An isoleucine at the end of a helix marks this binding site, with leucines nearby and loops that offer their backbone for hydrogen bonds. It belongs to the target, part of a probably defective 2-hydroxy-3-oxopropionate reductase from Alphaproteobacteria.

Target sequence: MDAPLSGGAPKALKGELTLMLGGEAGDVTTAREVLSQIASNITHMGSSGAGQATKLINQVLCGIGFMAVAEATALAEDAGIDVEKIPGALRGGRADSAILQEYMPRFAARDYRKTGRLDNFIKDLNGAMDLARQKNTPVPFTSLSCDVHRIMTRAGYGAEDEATMIEYYLGPSRKD

The starting binder, a 64-residue minibinder with three helices: SSSEEEMEREKKEYAKILLKKKDKMAKGIPSEKKRKLFIKVFNIMLKDNNQDDLRDYIIYLDNQ

Here is the predicted structure of the unmutated complex.
């Protein structure tokens, strides 16, 4: 049985977290009442290991998503767009995401308040690439994101918040 | 690496806090069978999550 968590600090502050269980259906059914005492939301993902695999999928989406939003923020700034208007303009549309809504404002403001570690992604994205090799799944964006997180870690940002991902896109002239 | 050592140290500190909370929560479960299962799943969760996830879990519990 495996039991990774999902939700992050903002959801935890609202008293919400999801437990992503992998295990035998009988064991999960037996545990159902006690599981609600552990987390507010519980999803049975499949057999043992399925919870961890789902966490890796989550990290693939987040690792790529953070880079995509940081890149879009840098592009919008270089194009002279008022970045503060973008989250509202895109809300509810196809391009919208929780990462865009939370992190585009943080990227634009250089708000590096620590809510996690950037280098946490390296382990999970390596795990996702290992799973992809076993299943013969092509994951070019996962590979790229893992390397960019490695680059950022070597630049000294490993212990910093993921919001420092914007620094990958900034040159020295923009930081002045 | 020193980064991996720092993450493991932090995980150990958060785990100590969570083990005390686990003991308190377990005392509220009258069925021995359910209490043992709660402890098993809680310990798996402590193992399966990194230091940032466990910090977020402490925040979650403090907001229950």
């Amino acid at each position: 049985m495996d039991a990774p968590l999902s939700g992050g600090a903002p959801k935890a502050l609202k008293g919400e977290l999801t437990l992503m269980l992998g295990g035998e259906a009988g064991d999960v059914t037996t545990a159902r009442e006690v599981l609600s005492q552990i987390a507010s939301n519980i999803t049975h993902m499949g057999s043992s290991g399925a919870g961890q695999a789902t966490k890796l999928i989550n990290q693939v989406l987040c690792g790529i998503g953070f880079m995509a939003v940081a890149e879009a923020t840098a592009l919008a700034e270089d194009a002279g767009i008022d970045v503060e208007k973008i989250p509202g303009a895109l809300r509810g549309g196809r391009a919208d995401s929780a990462i865009l809504q939370e992190y585009m404002p943080r990227f634009a403001a250089r708000d590096y308040r620590k809510t996690g570690r950037l280098d946490n992604f390296i382990k999970d994205l390596n795990g996702a690439m290992d799973l992809a090799r076993q299943k013969n799944t092509p994951v070019p964006f996962t590979s790229l994101s893992c390397d960019v997180h490695r680059i950022m870690t070597r630049a000294g940002y490993g212990a910093e918040d993921e919001a420092t991902m914007i620094e990958y896109y900034l040159g020295p002239s923009r930081k002045d | 690496s020193s980064s991996e050592e720092e993450m493991e140290r932090e995980k150990k500190e958060y785990a100590k806090i969570l083990l005390k909370k686990k003991d308190k929560m377990a005392k509220g479960i009258p069925s021995e069978k359910k209490r043992k299962l709660f402890i098993k799943v809680f310990n798996i969760m402590l193992k399966d999550n990194n230091q940032d996830d466990l910090r977020d879990y402490i925040i979650y519990l403090d907001n229950q």

Every structure and binding outcome here comes from prediction, and none has been measured.

At the start, the binder's second helix lies along the target helix ending in that isoleucine, I38, and reaches the target's N-terminal loop. Its third helix meets target A9, A12, L13 and L17, and its first touches target R117. Each design makes one or two swaps in the running best binder.

## Design 1: D48A

If D48A is made in the second helix, does binding suffer? Yes, it is predicted to. The aspartate rests against target D2 and hydrogen-bonds to the backbone of A3, whereas alanine only grazes target A3, P4 and Q52. Losing that polar anchor is the likely cost, and the binder keeps D48.

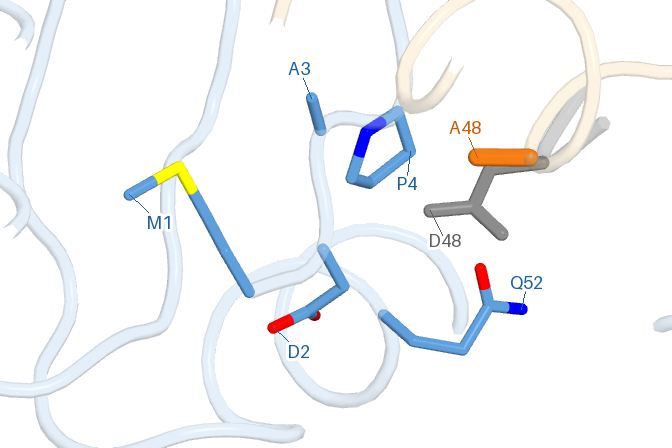
D48A beside target D2, A3, P4 and Q52, with the old side chain gray, the new one orange and target residues blue. In every panel, a dashed line is a polar contact in that particular model; the description keeps to bonds found in a majority of the models.

## Design 2: D56N

Is the D56N variant a poorer binder than the running best? No, it is modelled as about equivalent. In the third helix, aspartate touches target G8 and A9, and the similarly shaped asparagine retains A9. The negative charge seems dispensable here, but the starting design remains the running best.

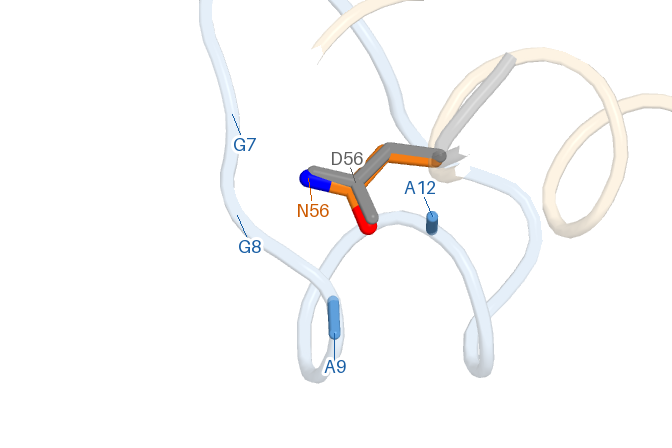
D56N with target G7, G8, A9 and A12.

## Design 3: E6W and Y60V

Is the effect of E6W with Y60V on affinity enhancing, neutral or detrimental? Detrimental, by prediction. In the first helix, tryptophan still touches target R117 but gives up the salt bridge. In the third, valine reaches target A12, L17 and I38, yet loses tyrosine's contacts with G15, E16, A39 and S40, including a backbone hydrogen bond. Either loss could matter, and both swaps are dropped.

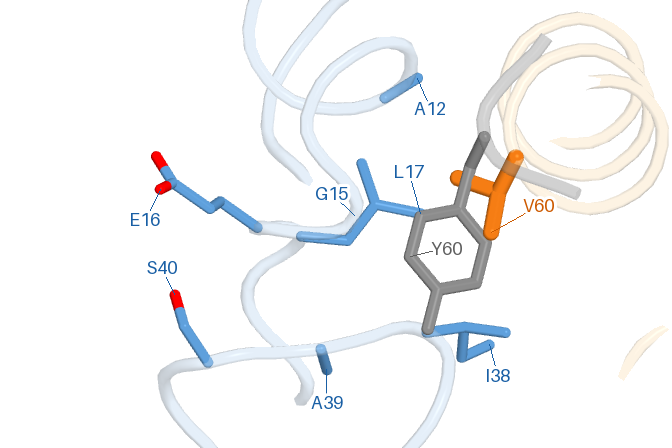
Y60V among target A12, G15, L17, I38 and S40.

## Design 4: M7E and N49I

What is the binding outcome of M7E with N49I? A large predicted reduction. Binder M7 normally leans on target R117, while binder N49, in the loop between the second and third helices, hydrogen-bonds to the backbone of target A3 and L5. An isoleucine side chain cannot make those bonds, but the variant has no reliable placement on the target, so that explanation is tentative. Neither swap stays.

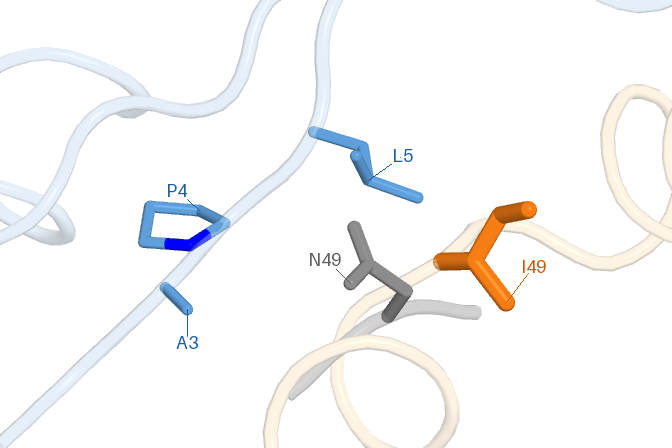
N49I with target A3, P4 and L5.

## Design 5: N63T

Following N63T, how does the binder compare with the running best? It is expected to bind comparably. At the end of the third helix, threonine keeps asparagine's contact with target L13 and adds G15. Either small polar side chain appears to fit, and the binder retains N63.

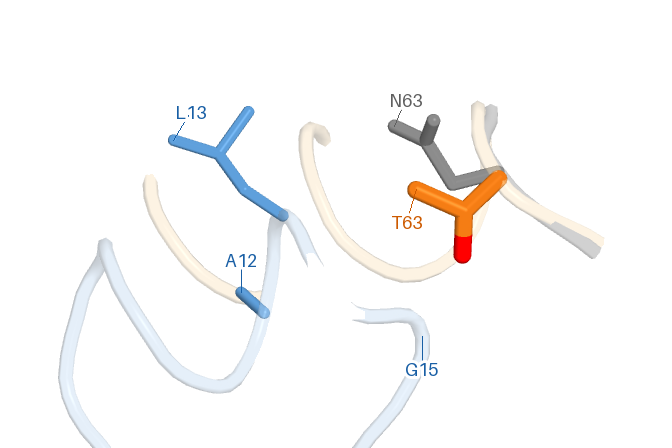
N63T near target A12, L13 and G15.

## Design 6: L37I

If L37I is made in the second helix, does binding suffer? No, predicted binding actually improves. Leucine lies against target T30, A31 and V34, while isoleucine covers D27, T30 and A31, further toward the start of that helix.

Isoleucine branches closer to the backbone, which may seat the two helices together better. Consistent with that, binder K40 gains a salt bridge with target D27, binder K33 meets target T30, and binder I29 shifts from target Q37 to V34. L37I is carried forward.

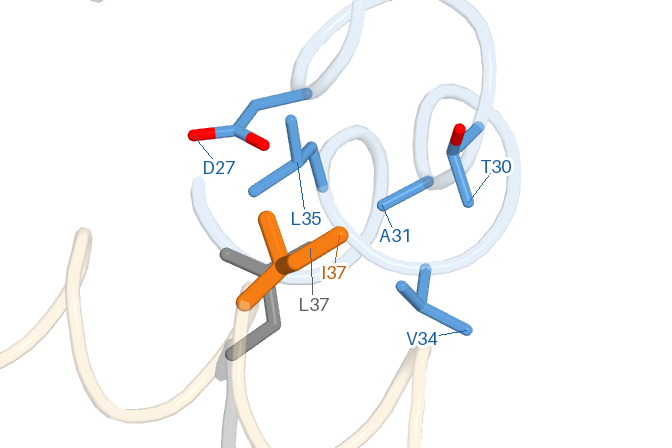
L37I against target D27, T30, A31 and V34.

## Design 7: D56N and Y57A

Is the variant with D56N and Y57A a poorer binder than the running best? No, it is predicted to be a better one. Asparagine keeps the contacts with target G8 and A9 and adds a hydrogen bond to the backbone of G7. Alanine merely brushes target L5 and L17, giving up tyrosine's packing there and its hold on I38, while binder Y60 now reaches target I38.

Removing a bulky ring may let the third helix settle more comfortably. D56N alone makes little difference in an earlier background, but without Y57A alone for comparison, the credit belongs to the pair. Both are kept.

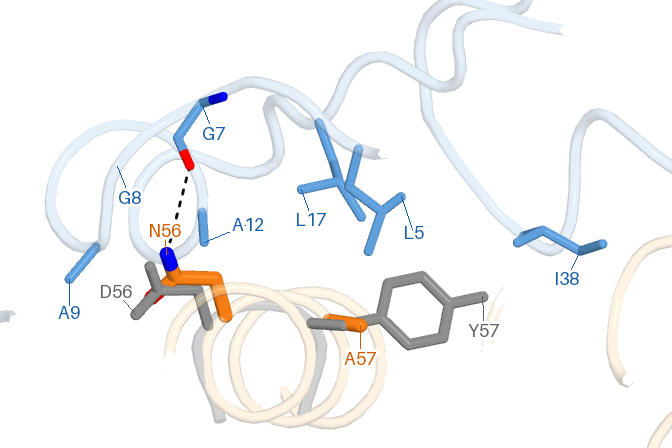
D56N and Y57A with target L5, G7, G8, A9, L17 and I38.

## Design 8: F42H and D48F

How would you classify F42H with D48F: enhancing, neutral or detrimental? Strongly detrimental to computed affinity, with no dependable bound structure to inspect. Both positions are in the second helix. Histidine puts a more polar ring where phenylalanine meets target I38, and D48F removes the side chain that bonds to the backbone of target A3. Either could be responsible, and neither is adopted.

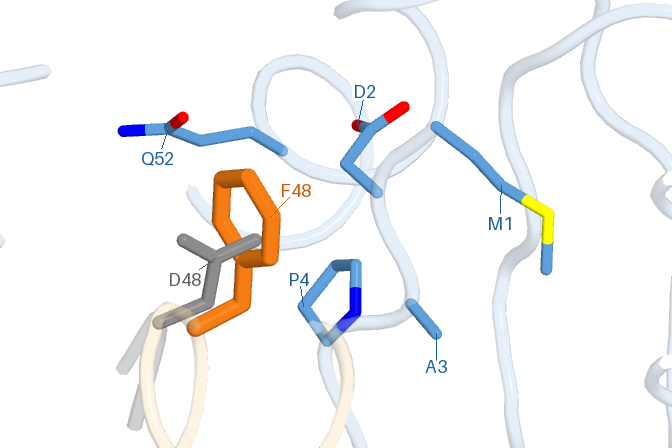
D48F beside target M1, D2, A3, P4 and Q52.

## Design 9: M45R and D48N

What happens to binding with M45R and D48N? It falls sharply in the prediction, although the contacts do little to explain why. Asparagine preserves aspartate's interactions with target D2 and A3. Arginine, like methionine, touches target L5 and I38, and even adds a hydrogen bond to the latter's backbone. Placing a charge among these nonpolar side chains may be costly, but the swaps cannot be separated. Both are discarded.

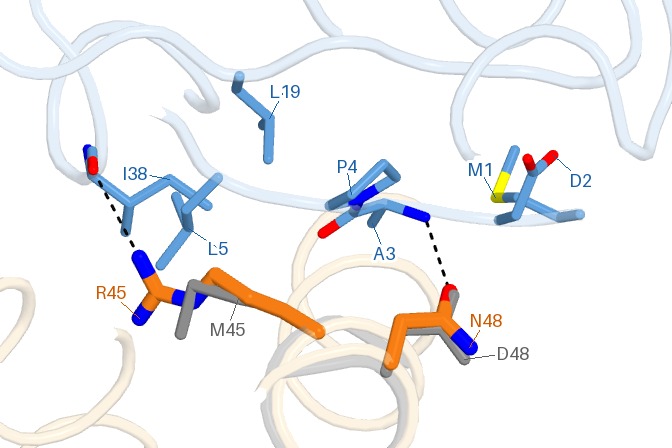
M45R and D48N with target D2, A3, L5 and I38.

## Design 10: I59Y and L61I

Following I59Y and L61I in the third helix, how does the binder compare with the running best? It is modelled to bind better. Tyrosine keeps the contacts with target A12 and L13 and extends to A9, while position 61 hardly touches the target before or after. Between them, binder Y60 leaves target A12 and E16, meets Q37 and hydrogen-bonds to the backbone of S36. Broader coverage and this repositioning may both help, and the pair joins the running best.

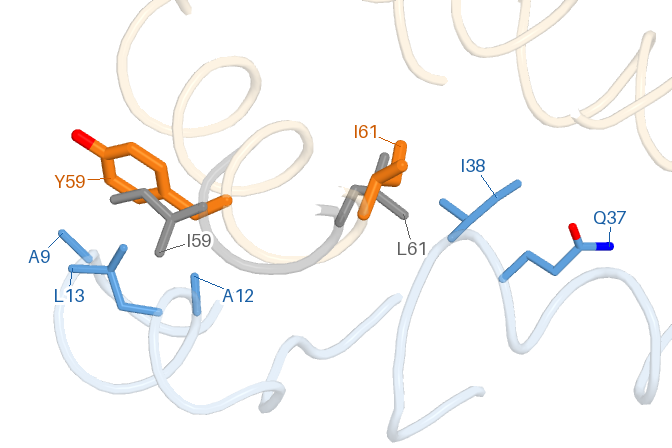
I59Y and L61I with target A9, A12, L13, Q37 and I38.

## Design 11: F42I and N56Q

If F42I and N56Q are made together, does binding suffer? Yes, according to the prediction. Isoleucine still meets target I38, and the longer glutamine keeps target A9 and A12 while adding a hydrogen bond to the backbone of G8. Elsewhere, binder I44 loses target A3 and binder N63 loses target G15. The local contacts offer no clear cause, and the running best is unchanged.

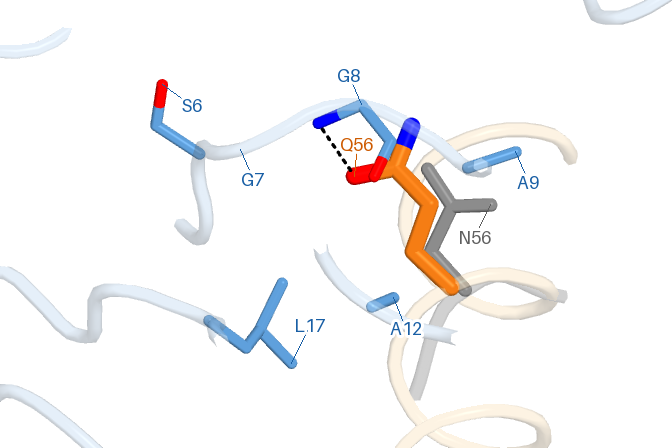
N56Q near target G8, A9 and A12.

## Design 12: M25N

Is the M25N variant a poorer binder than the running best? Yes, a far poorer one by prediction. This first-helix methionine rests against target Q37, and with asparagine the binder cannot be placed with confidence. That modest contact hardly accounts for such a drop, so the long nonpolar side chain may also support the binder's own fold. The methionine stays.

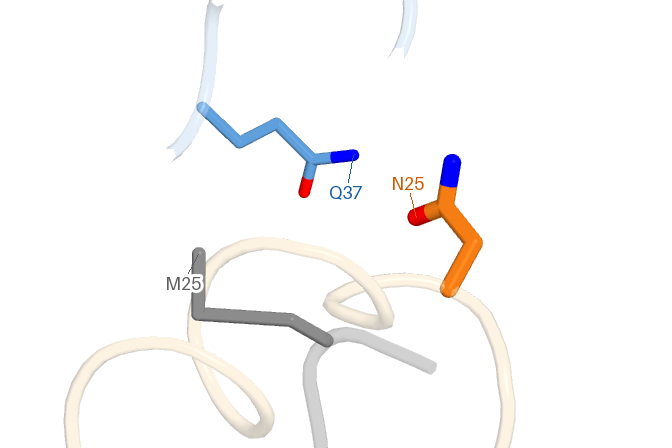
M25N beside target Q37, with the variant laid onto the earlier design's pose.

## Design 13: I37M and N49S

Is I37M with N49S enhancing, neutral or detrimental? Severely detrimental to predicted affinity. Methionine meets target D27, T30 and A31 as isoleucine does, although binder K40 loses its salt bridge to target D27. Serine only skims target A3, P4 and L5, apparently too short to make asparagine's hydrogen bonds to their backbone. The missing polar links are plausible causes, and neither swap is kept.

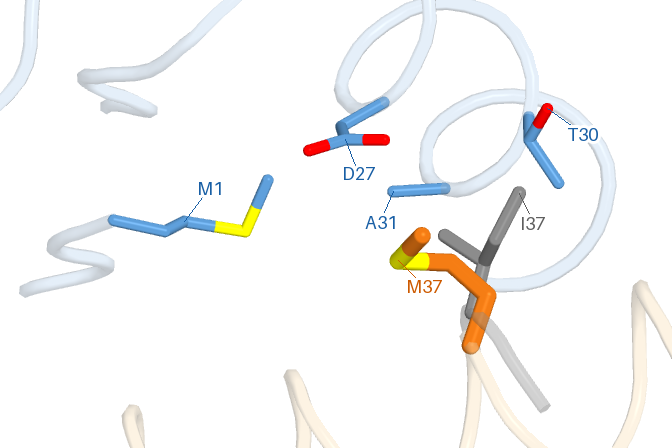
I37M against target M1, D27, T30 and A31.

## Design 14: F42W and Y60H

What is the binding outcome of F42W with Y60H? A steep reduction in modelled binding. Tryptophan retains target I38, while nearby binder F38 trades that residue for target L35. Histidine makes new backbone hydrogen bonds, including to target E16 and L17, but loses tyrosine's bonds to S36 and S40. Either ring may disturb the fit, though the contacts do not settle it. Both swaps are set aside.

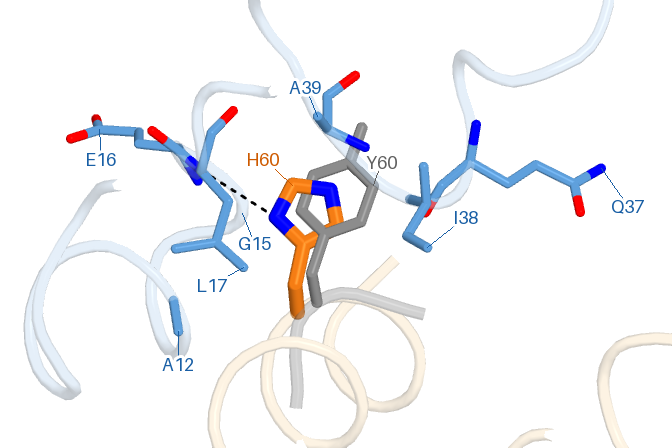
Y60H among target A12, E16, L17, Q37 and A39.

## Design 15: I37H and F42L

Following I37H and F42L, how does the binder compare with the running best? It is predicted to bind much worse. Histidine hydrogen-bonds to the backbone of target T30 but lets go of D27 and A31. Leucine makes no lasting contact where phenylalanine reaches target I38. Together they seem to loosen the second helix's fit, so the binder keeps I37 and F42.

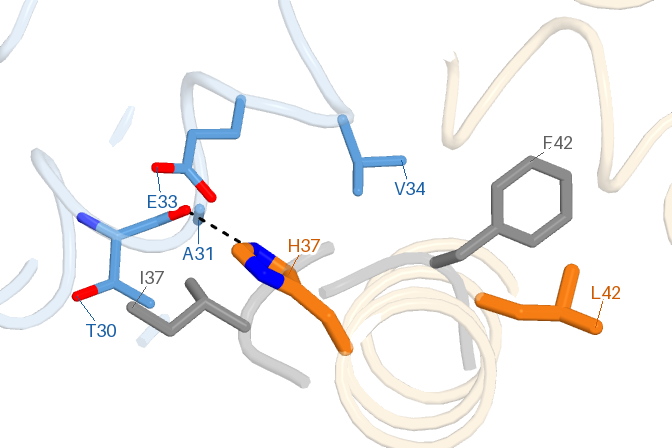
I37H and F42L with target T30, A31, E33 and V34, the old binder laid onto the new pose.

## Design 16: I37L and Y60M

If I37L and Y60M are made, does binding suffer? Yes, heavily in the prediction. Returning to leucine undoes an earlier favorable swap and drops the contact with target A31. Methionine covers much of tyrosine's patch but lacks its hydrogen bonds to the backbone of target S36, A39 and S40. Both changes may contribute, and neither goes forward.

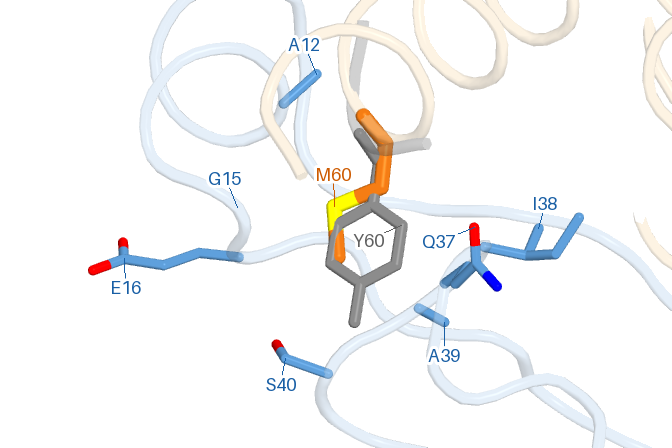
Y60M near target G15, Q37, I38, A39 and S40.

## Design 17: F42Y

Is the F42Y variant a poorer binder than the running best? No, its computed binding is about the same. Both rings lie against target I38, which binder M45 now also touches. The added hydroxyl seems tolerated without offering an advantage, and the phenylalanine remains.

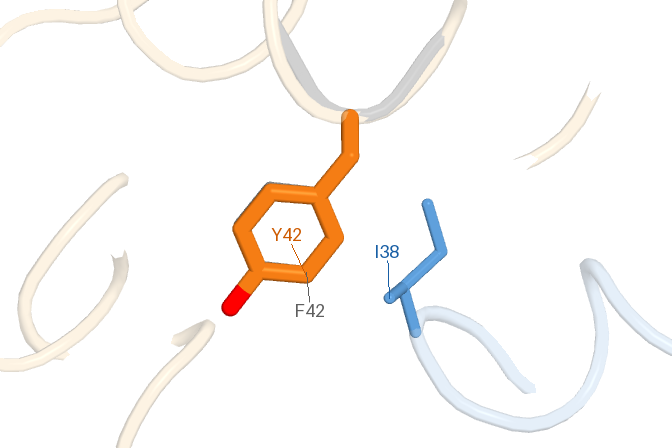
F42Y beside target I38.

## Design 18: K34E and Y60W

How would you classify K34E with Y60W: enhancing, neutral or detrimental? Highly detrimental to expected affinity. In the second helix, glutamate replaces the salt bridge to target E33 with a potentially repulsive like charge. Tryptophan covers tyrosine's patch, but bonds to the backbone of target G15 in place of S36, A39 and S40. Either change could explain the drop, and both are left out.

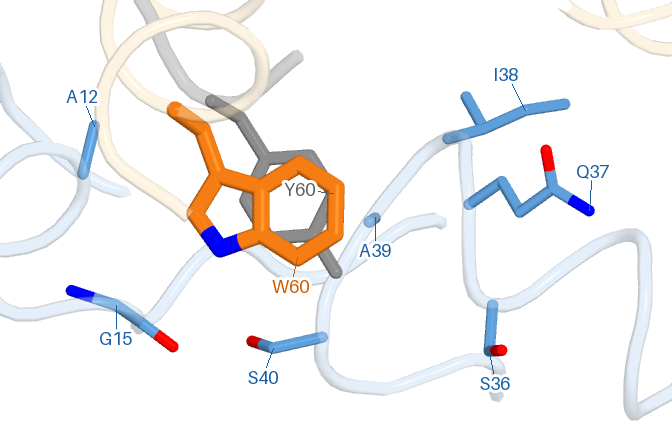
Y60W among target G15, S36, Q37, I38, A39 and S40.

## What this target wants

The overall best is design 10, which carries L37I, D56N, Y57A, I59Y and L61I and is predicted to bind far better than the start.

Its sequence: SSSEEEMEREKKEYAKILLKKKDKMAKGIPSEKKRKIFIKVFNIMLKDNNQDDLRNAIYYIDNQ

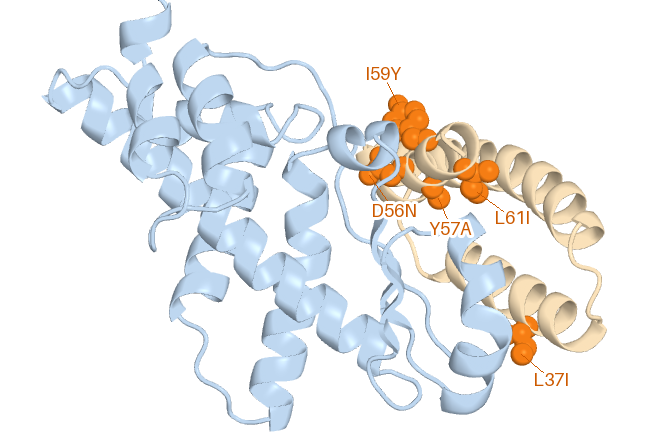
The whole final complex, with the target pale blue, the binder pale orange and side chains that differ from the start as orange spheres.

Along the target helix from D27 to I38, the predictions favor a nonpolar binder face: isoleucine at 37, supported by F38 and V41, with phenylalanine or tyrosine at 42 and methionine at 25. Binder K34 and K40 flank it, pairing with target E33 and D27.

Against the target's exposed backbone, they favor hydrogen-bonding side chains of suitable reach, with binder D48 and N49 at the N-terminal loop and binder Y60 at target S36, A39 and S40. In the third helix, they favor N56 together with a small A57, and Y59 together with I61. The best design also retains salt bridges from binder E6 and D53 to target R117 and K55.

The predictions argue directly against alanine at binder position 48 and asparagine at 25. They also discourage replacing binder N49 or Y60, putting arginine at 45 or reversing the charge at 34, though that evidence comes only from paired swaps. New hydrogen bonds are no guarantee, since several designs gain them and are still predicted to bind worse.